Biochemist: The target is ribosome maturation factor RimP from Bacteroidota: MSTDYKQKIEELLQPLLENDKFFVVDIKVSMSRINSKVTVLLDSDEGIMIDQCSEISRKLGKDLDEIMPDKYTLEVSSPGIDFPLKSERMYLKNVGRTLKVVLNDGKEMKGKLEGLANREITIIEDKKRTGKAKNEPVEPVIISLDNIKEAQVVISFK

The starting design is a 66-residue minibinder: EEEEEEEEEEEEEKTPEEIEEEARKKYPYITKTFRWRYKGGKREYIIRFTVIDKNGNRKTLVYRLR

Backbone model:
């Protein structure tokens, strides 16, 4: 049978996503003789609520009981606000927020995410401008997802 | 990013929705982490909210459901 618990869990989880209402952000499986652990990060375009996490974990846990050792831990969670953006849906959910983007060449930039289309994001960069430049339009930067090493939301306190 | 457990009170019989609503009233930023465990044929349910207060301090609120 399958030797990949992650793939099996993905299959069990798929019908619980309610026609793509929810999407998988990450699945991590740790199998051990003593304490096996399954961690599932889920989200939705409106944001997953705690009672939705609870219902999904109940249903998934019922299926996992058939394939997991008697002693295991299941965690079903929303991602943290600054969890790396790994899919187009995650970027789209965060339009309007400030991102920190690390490019494949190691360069970093920070700016407001204006949109995503054709696998490219549009960022209005956070640059300090002085004097006359304050009145000029900020030029958008277009970045291919293929050129992004890592991106995440920056939490603003002001 | 470090988690802090600030509250370990377990007395309330509130629904997960009620707990979430109260947290949203107290904190300008909230990220939700629901943690559910299955342990030895008995399930234990733990809700963890990671919240960020007005000063940028991260806190973890922990609730054990019965």
């Amino acid at each position: 049978m399958s030797t990949d618990y992650k793939q099996k869990i993905e299959e069990l989880l798929q019908p619980l996503l309610e026609n793509d209402k929810f999407f998988v952000v990450d699945i991590k499986v740790s199998m051990s003789r003593i304490n096996s652990k399954v961690t599932v990060l889920l989200d939705s375009d409106e944001g997953i609520m705690i009672d939705q996490c609870s219902e999904i974990s109940r249903k998934l846990g019922k299926d996992l009981d058939e394939i997991m050792p008697d002693k295991y831990t299941l965690e079903v969670s929303s991602p943290g606000i600054d969890f790396p953006l790994k899919s187009e849906r995650m970027y789209l959910k965060n339009v309007g927020r400030t991102l920190k983007v690390v490019l494949n060449d190691g360069k970093e930039m920070k700016g407001k995410l204006e949109g995503l289309a054709n696998r490219e994001i549009t960022i209005i960069e956070d640059k300090k401008r002085t004097g006359k430049a304050k009145n000029e339009p900020v030029e958008p930067v277009i970045i291919s997802l293929d050129n992004i090493k890592e991106a995440q939301v920056v939490i603003s306190f002001k | 990013e470090e988690e802090e457990e600030e509250e370990e009170e377990e007395e309330e019989e509130k629904t997960p929705e009620e707990i979430e609503e109260e947290a949203r009233k107290k904190y300008p930023y909230i990220t939700k982490t629901f943690r559910w465990r299955y342990k030895g044929g008995k399930r234990e349910y733990i809700i963890r909210f990671t919240v960020i207060d007005k000063n940028g301090n991260r806190k973890t609120l922990v609730y054990r459901l019965r």

Where does it sit?

Structural biologist: Its first strand runs along the target strand from Tyr72 to Ser77, and its second helix lies against target Ile50 and Asp51. Other contacts reach target Asp65, Ile155 and Phe157. Every structure and outcome here is computed, and none is measured.

Biochemist: The first step changes binder Pro16 to Ile and Tyr38 to Phe. The proline touches target Ile50, the tyrosine target Asp65 and Tyr72. What happens?

Structural biologist: The pair is predicted to be harmless, but without a gain the starting design remains the current lead. Ile16 touches target Ile50 and Asp51, while Phe38 meets target Asp70 and pairs with the Tyr72 backbone.

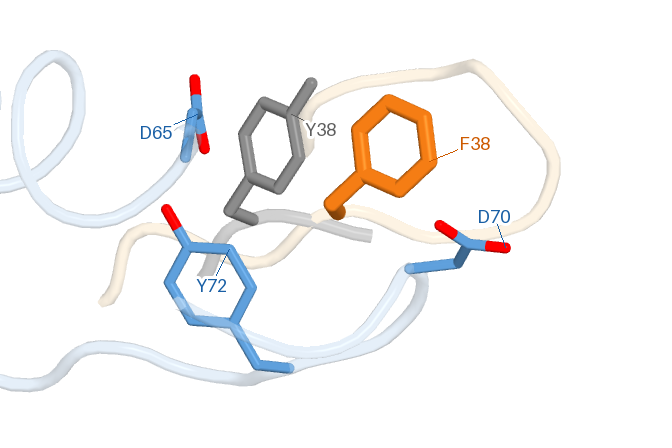
Tyr38 to Phe, with the old side chain gray, the new one orange, and target Asp65, Asp70 and Tyr72 blue. In every panel, a dashed line is a polar contact in that particular model; the discussion ignores those that don't recur across predictions.

Biochemist: What about Glu4 to Pro, in a binder loop with no lasting target contact?

Structural biologist: Predicted binding is about the same. The proline also stays clear of the interface, which probably explains it.

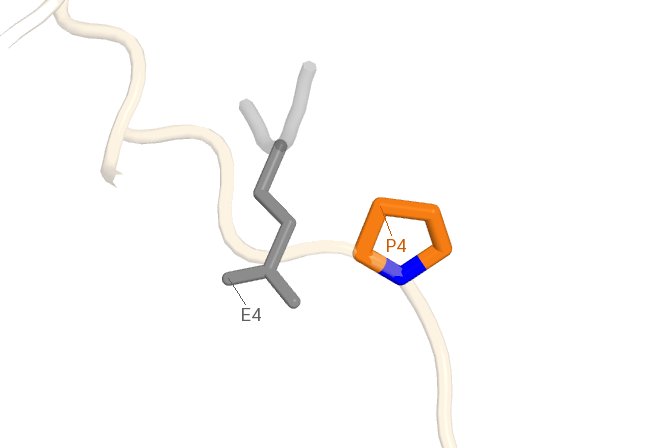
Glu4 to Pro, with the old binder overlaid on the new pose and no target residue close enough to draw.

Biochemist: Binder Lys32 hydrogen-bonds to the backbone of target Ile48, and its own backbone bonds to target Ser78. How does Lys32 to Gln fare?

Structural biologist: It is predicted to be harmless. Glutamine keeps both bonds and adds contacts with target Ile50, Ser77 and Ser78, to no evident benefit.

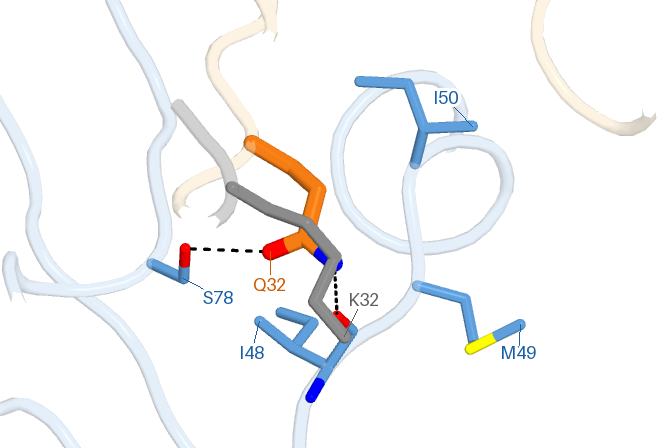
Lys32 to Gln beside target Ile48, Met49, Ile50 and Ser78.

Biochemist: In the binder's second strand, take Phe49 to Thr with Ile52 to Val. Phe49 has no regular partner, while Ile52 rests on target Ile155 and Phe157.

Structural biologist: Little changes in predicted binding, so neither is kept. Valine loses target Ile155 but retains Phe157, suggesting that a smaller hydrophobic group suffices.

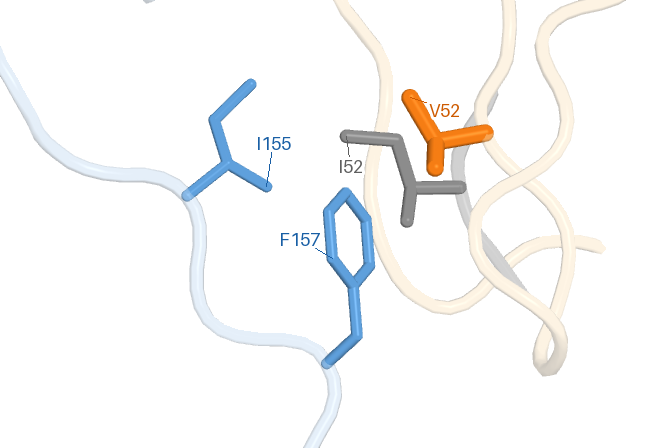
Ile52 to Val beside target Ile155 and Phe157.

Biochemist: Binder Tyr29 touches those same target residues and hydrogen-bonds to the backbone of target Ser156. What does Tyr29 to Arg do?

Structural biologist: It is predicted to be harmful. The binder cannot be placed reliably, so its new contacts are unknown. A charged group may be a poor replacement for a ring on this hydrophobic patch.

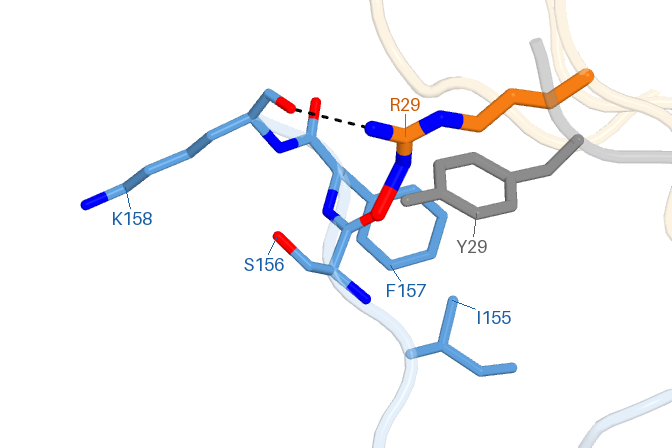
Tyr29 to Arg with target Ile155, Ser156, Phe157 and Lys158.

Biochemist: And binder Arg58 to Glu, where the arginine forms a salt bridge with target Asp82?

Structural biologist: The reversal is predicted to be harmless. Glutamate finds no stable partner, so that bridge appears dispensable.

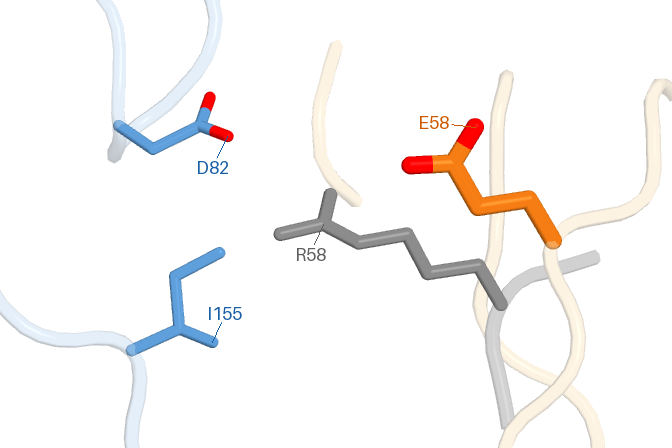
Arg58 to Glu with target Asp82 and Ile155.

Biochemist: Next come binder Pro16 to Phe and Ile52 to Glu. The proline lies on target Ile50, the isoleucine on target Ile155 and Phe157.

Structural biologist: This design is predicted to bind worse, and no dependable arrangement of the complex emerges. Charge against a hydrophobic patch could be costly, as could a bulky ring at position 16, but their effects cannot be separated.

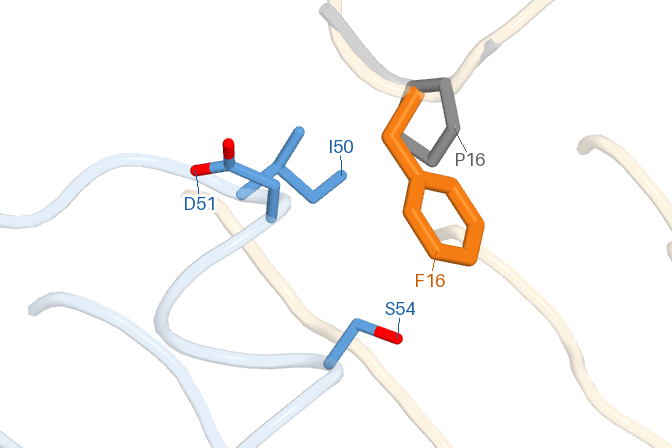
Pro16 to Phe with target Ile50, Asp51 and Ser54.

Biochemist: Still on the starting binder, consider Lys32 to Pro with Phe34 to Trp. Lys32 bonds to target Ile48 and Ser78, and Phe34 sits against target Cys53 and Ser54.

Structural biologist: Together they are predicted to be helpful, and this becomes the current lead. Pro32 nestles against target Ile48, Met49 and Ile50 while pairing with the Ser78 backbone. Trp34 spans target Ile50, Cys53, Ser54 and Ser57 and pairs with the Val76 backbone. Binder Arg24 also reaches target Ile48 and Met49. Fuller packing around this target helix probably helps, though neither substitution can take the credit alone.

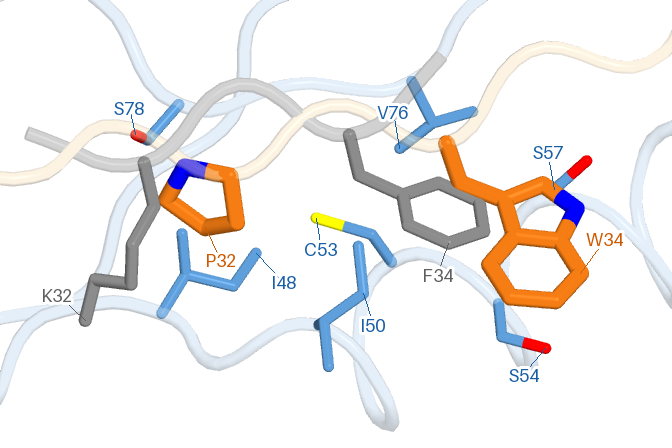
Lys32 to Pro and Phe34 to Trp with target Ile48, Ile50, Cys53, Ser54, Ser57, Val76 and Ser78.

Biochemist: What of binder Glu17 to Ser, Arg48 to Lys and Phe49 to Thr? Glu17 sits by the like-charged target Asp51, Arg48 bridges to target Glu75, and Phe49 now touches target Ile50.

Structural biologist: The combination is predicted to bind worse and is dropped. Ser17 hydrogen-bonds to target Asp51, but Lys48 only grazes Glu75, Thr49 leaves Ile50, and binder Arg24 loses its contacts. Those losses may outweigh the new bond. Thr49 is tolerated in the earlier pair, where Phe49 has no contact to lose.

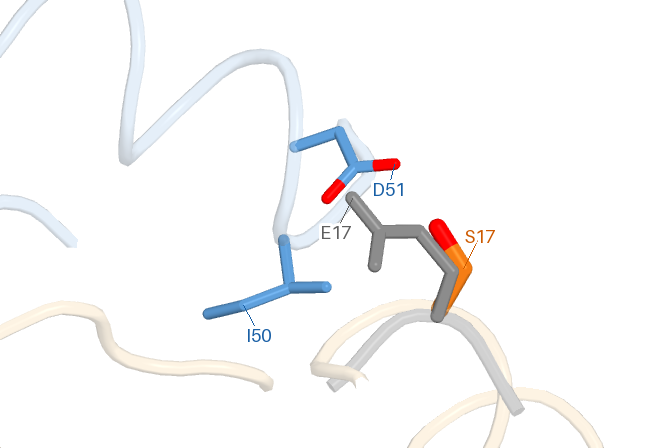
Glu17 to Ser beside target Ile50 and Asp51.

Biochemist: Binder Glu20 lies against target Met49 and Ile50 and hydrogen-bonds to the Ile50 backbone. What follows from Glu20 to Val?

Structural biologist: It is predicted to be very harmful, with no trustworthy placement of the binder. Valine's side chain cannot accept that hydrogen bond and suits helices poorly, and either could matter.

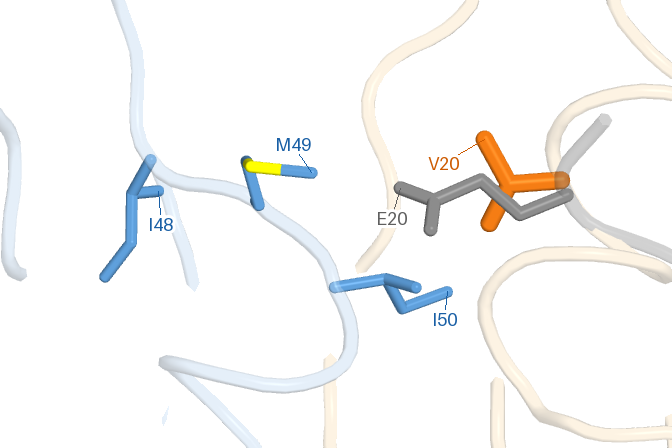
Glu20 to Val with target Ile48, Met49 and Ile50.

Biochemist: In the current lead, Tyr38 leans on target Lys71. How about Tyr38 to Lys?

Structural biologist: That design is predicted to bind far better and becomes the current lead. Lys38 forms a salt bridge with target Asp65, lies along target Tyr72 and pairs with its backbone. Phenylalanine makes the same backbone pairing in the first step without a gain, so the positive charge is the likelier explanation.

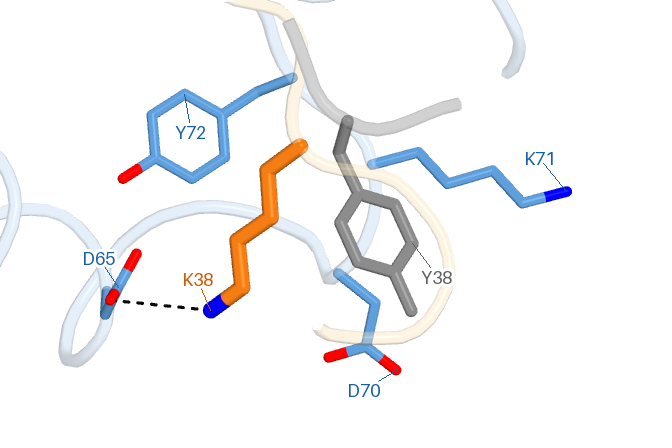
Tyr38 to Lys with target Asp65, Asp70, Lys71 and Tyr72.

Biochemist: Binder Trp36 covers target Gly61, Tyr72 and Leu74, with hydrogen bonds to Ser57 and the Leu74 backbone. What does Trp36 to Glu do?

Structural biologist: It is predicted to be harmless, and the current lead stands. The ring's packing disappears while both hydrogen bonds survive, which suggests that bulk is optional here.

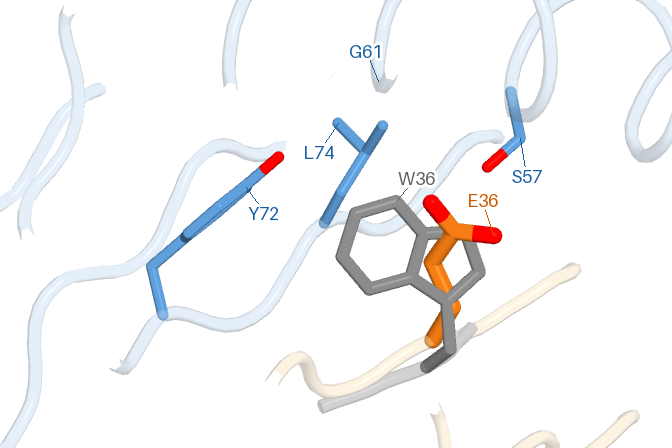
Trp36 to Glu with target Ser57, Gly61, Tyr72 and Leu74.

Biochemist: Then binder Arg37 to Glu with Phe49 to Glu? Arg37 brushes target Asn35, Tyr72 and Thr73, and Phe49 contacts target Ile50.

Structural biologist: This step is predicted to be harmful. Glu37 settles on target Thr73, but Glu49 loses Ile50 and binder Arg24 again disengages. Both steps that remove Phe49 once it contacts the target fare worse, hinting that the ring matters, although neither isolates it.

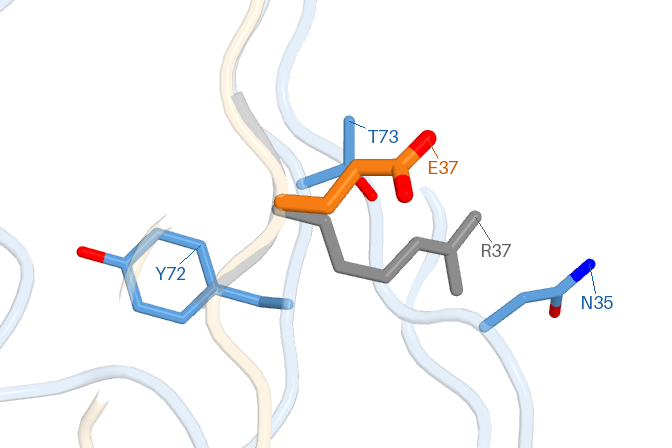
Arg37 to Glu with target Asn35, Tyr72 and Thr73.

Biochemist: Suppose we have binder Trp34 to Val and Arg37 to Tyr. Trp34 lies across target Ile50, Cys53, Ser54 and Ser57, while Arg37 has those glancing contacts.

Structural biologist: The result is predicted to bind far worse. Val34 keeps the same partners, Tyr37 skims target Tyr72 and Thr73, and binder Trp36 loses its bond to target Ser57. The contacts explain little of so large a drop. Valine may fill the space less completely, but the tyrosine could also contribute.

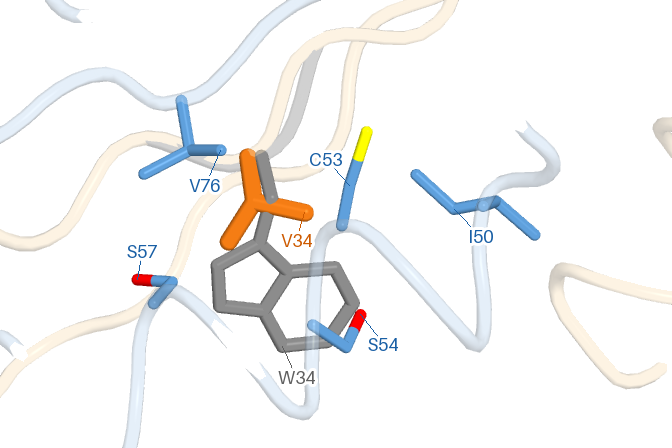
Trp34 to Val with target Ile50, Cys53, Ser54, Ser57 and Val76.

Biochemist: And binder Trp36 to Asn, replacing the ring that covers target Gly61, Tyr72 and Leu74?

Structural biologist: Predicted binding is essentially unchanged. Like glutamate, asparagine bonds to target Ser57 and the Leu74 backbone, which may be all this position needs.

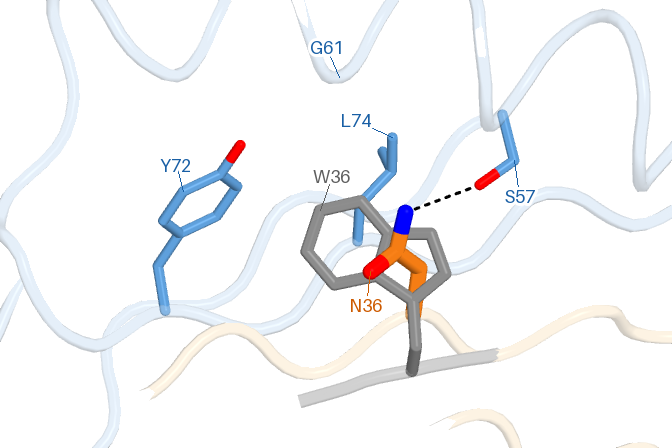
Trp36 to Asn with target Ser57, Gly61, Tyr72 and Leu74.

Biochemist: How do binder Tyr29 to Met and Arg35 to Tyr fare? Tyr29 now touches target Ile81, and Arg35 lies over target Thr73 and Glu75, near the target's positive Lys37.

Structural biologist: They are predicted to be very harmful. Yet Met29 reaches target Ile81, Ile155 and Phe157, and Tyr35 keeps Thr73 and Glu75. The contacts do not account for the loss or show which substitution causes it.

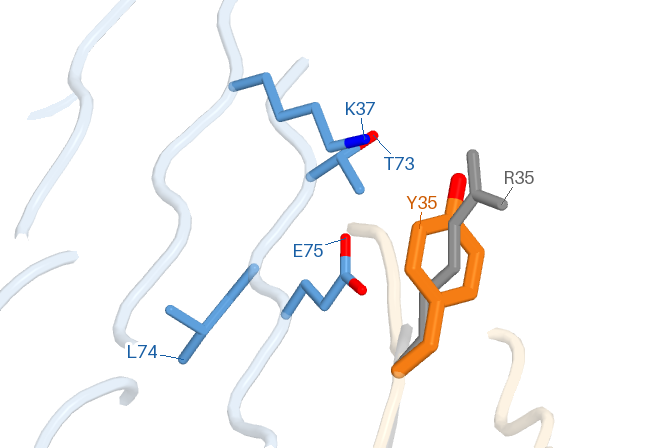
Arg35 to Tyr with target Lys37, Thr73, Leu74 and Glu75.

Biochemist: What about binder Glu20 to Ala, at the contact with target Met49 and Ile50?

Structural biologist: It is predicted to bind far worse. Alanine scarcely reaches target Ile50, the hydrogen bond is gone, and binder Arg24 lets go of target Ile48 and Met49. Since alanine suits helices well, losing glutamate's contacts is the likely problem it shares with valine.

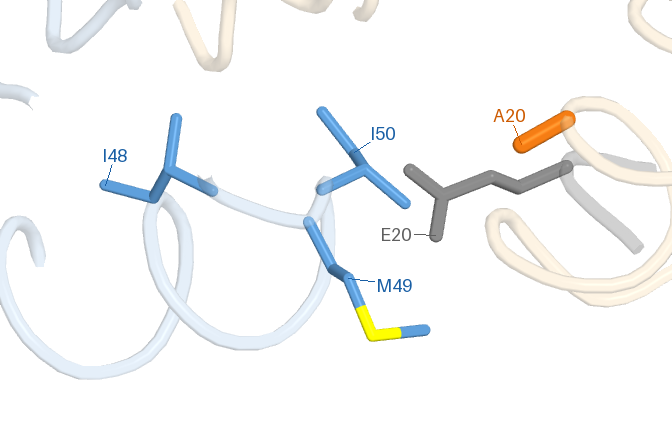
Glu20 to Ala with target Ile48, Met49 and Ile50.

Biochemist: Now take binder Glu17 to Lys, Arg35 to Ile and Trp36 to Glu. Glu17 touches target Asp51, Arg35 target Thr73 and Glu75, and Trp36 target Ser57, Gly61, Tyr72 and Leu74.

Structural biologist: The set is predicted to be helpful and is carried forward. Lys17 lightly touches target Ile50 and Asp51, Ile35 rests on Glu75, and Glu36 keeps the bonds to Ser57 and Leu74. Binder Arg48 regains its bridge to target Glu75, and binder Arg37 settles on target Thr73. Less repulsion near target Asp51 and Lys37 may explain the gain. Glu36 alone makes no clear difference, so the other substitutions or the combination probably matter.

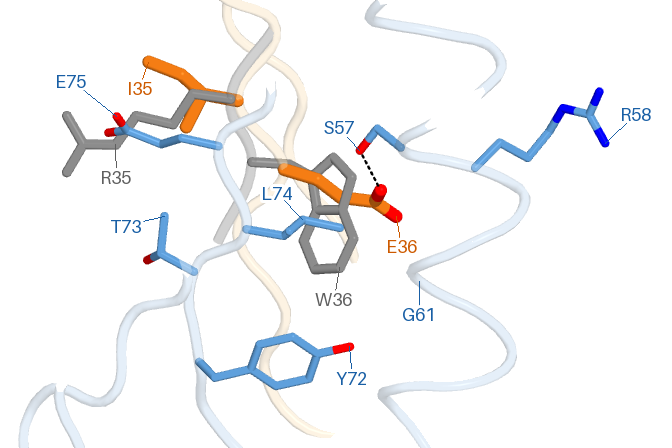
Arg35 to Ile and Trp36 to Glu with target Ser57, Gly61, Tyr72, Thr73, Leu74 and Glu75.

Biochemist: Which design comes out best overall?

Structural biologist: The one carrying Glu17 to Lys, Lys32 to Pro, Phe34 to Trp, Arg35 to Ile, Trp36 to Glu and Tyr38 to Lys. Its interface is modelled with confidence, and it is predicted to bind far better than the start: EEEEEEEEEEEEEKTPKEIEEEARKKYPYITPTWIERKKGGKREYIIRFTVIDKNGNRKTLVYRLR

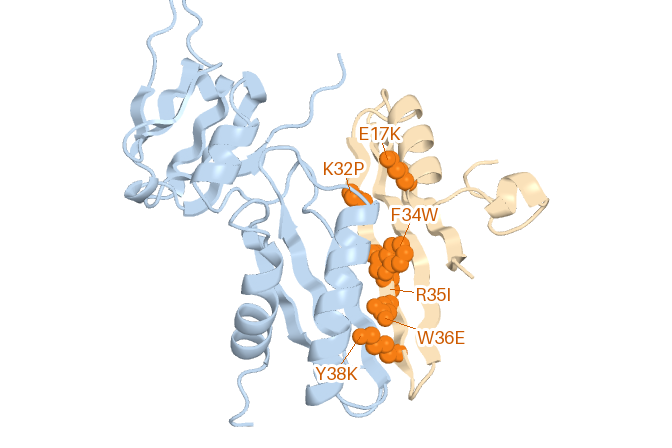
The whole final complex, with the target pale blue, the binder pale orange and side chains that differ from the start as orange spheres.

Biochemist: So what does this target want from a binder?

Structural biologist: The predictions favor a strand whose backbone pairs with target Ser78, Val76, Leu74 and Tyr72 through binder positions 32, 34, 36 and 38. The clearest side-chain preferences are glutamate at 20, bonding to the backbone of target Ile50, and lysine at 38, facing target Asp65. Proline at 32 and tryptophan at 34 are favored as a pair around target Ile50, probably supported by binder Phe49. Position 36 accepts large or small side chains that hydrogen-bond to target Ser57, while lysine at 17 and isoleucine at 35 have support only as part of a set.

The predictions argue against small nonpolar residues at binder position 20 and arginine at 29. With less certainty, because these substitutions come with others, they also disfavor valine at 34, polar residues at 49 once it meets the target, glutamate at 52, and methionine at 29 together with tyrosine at 35.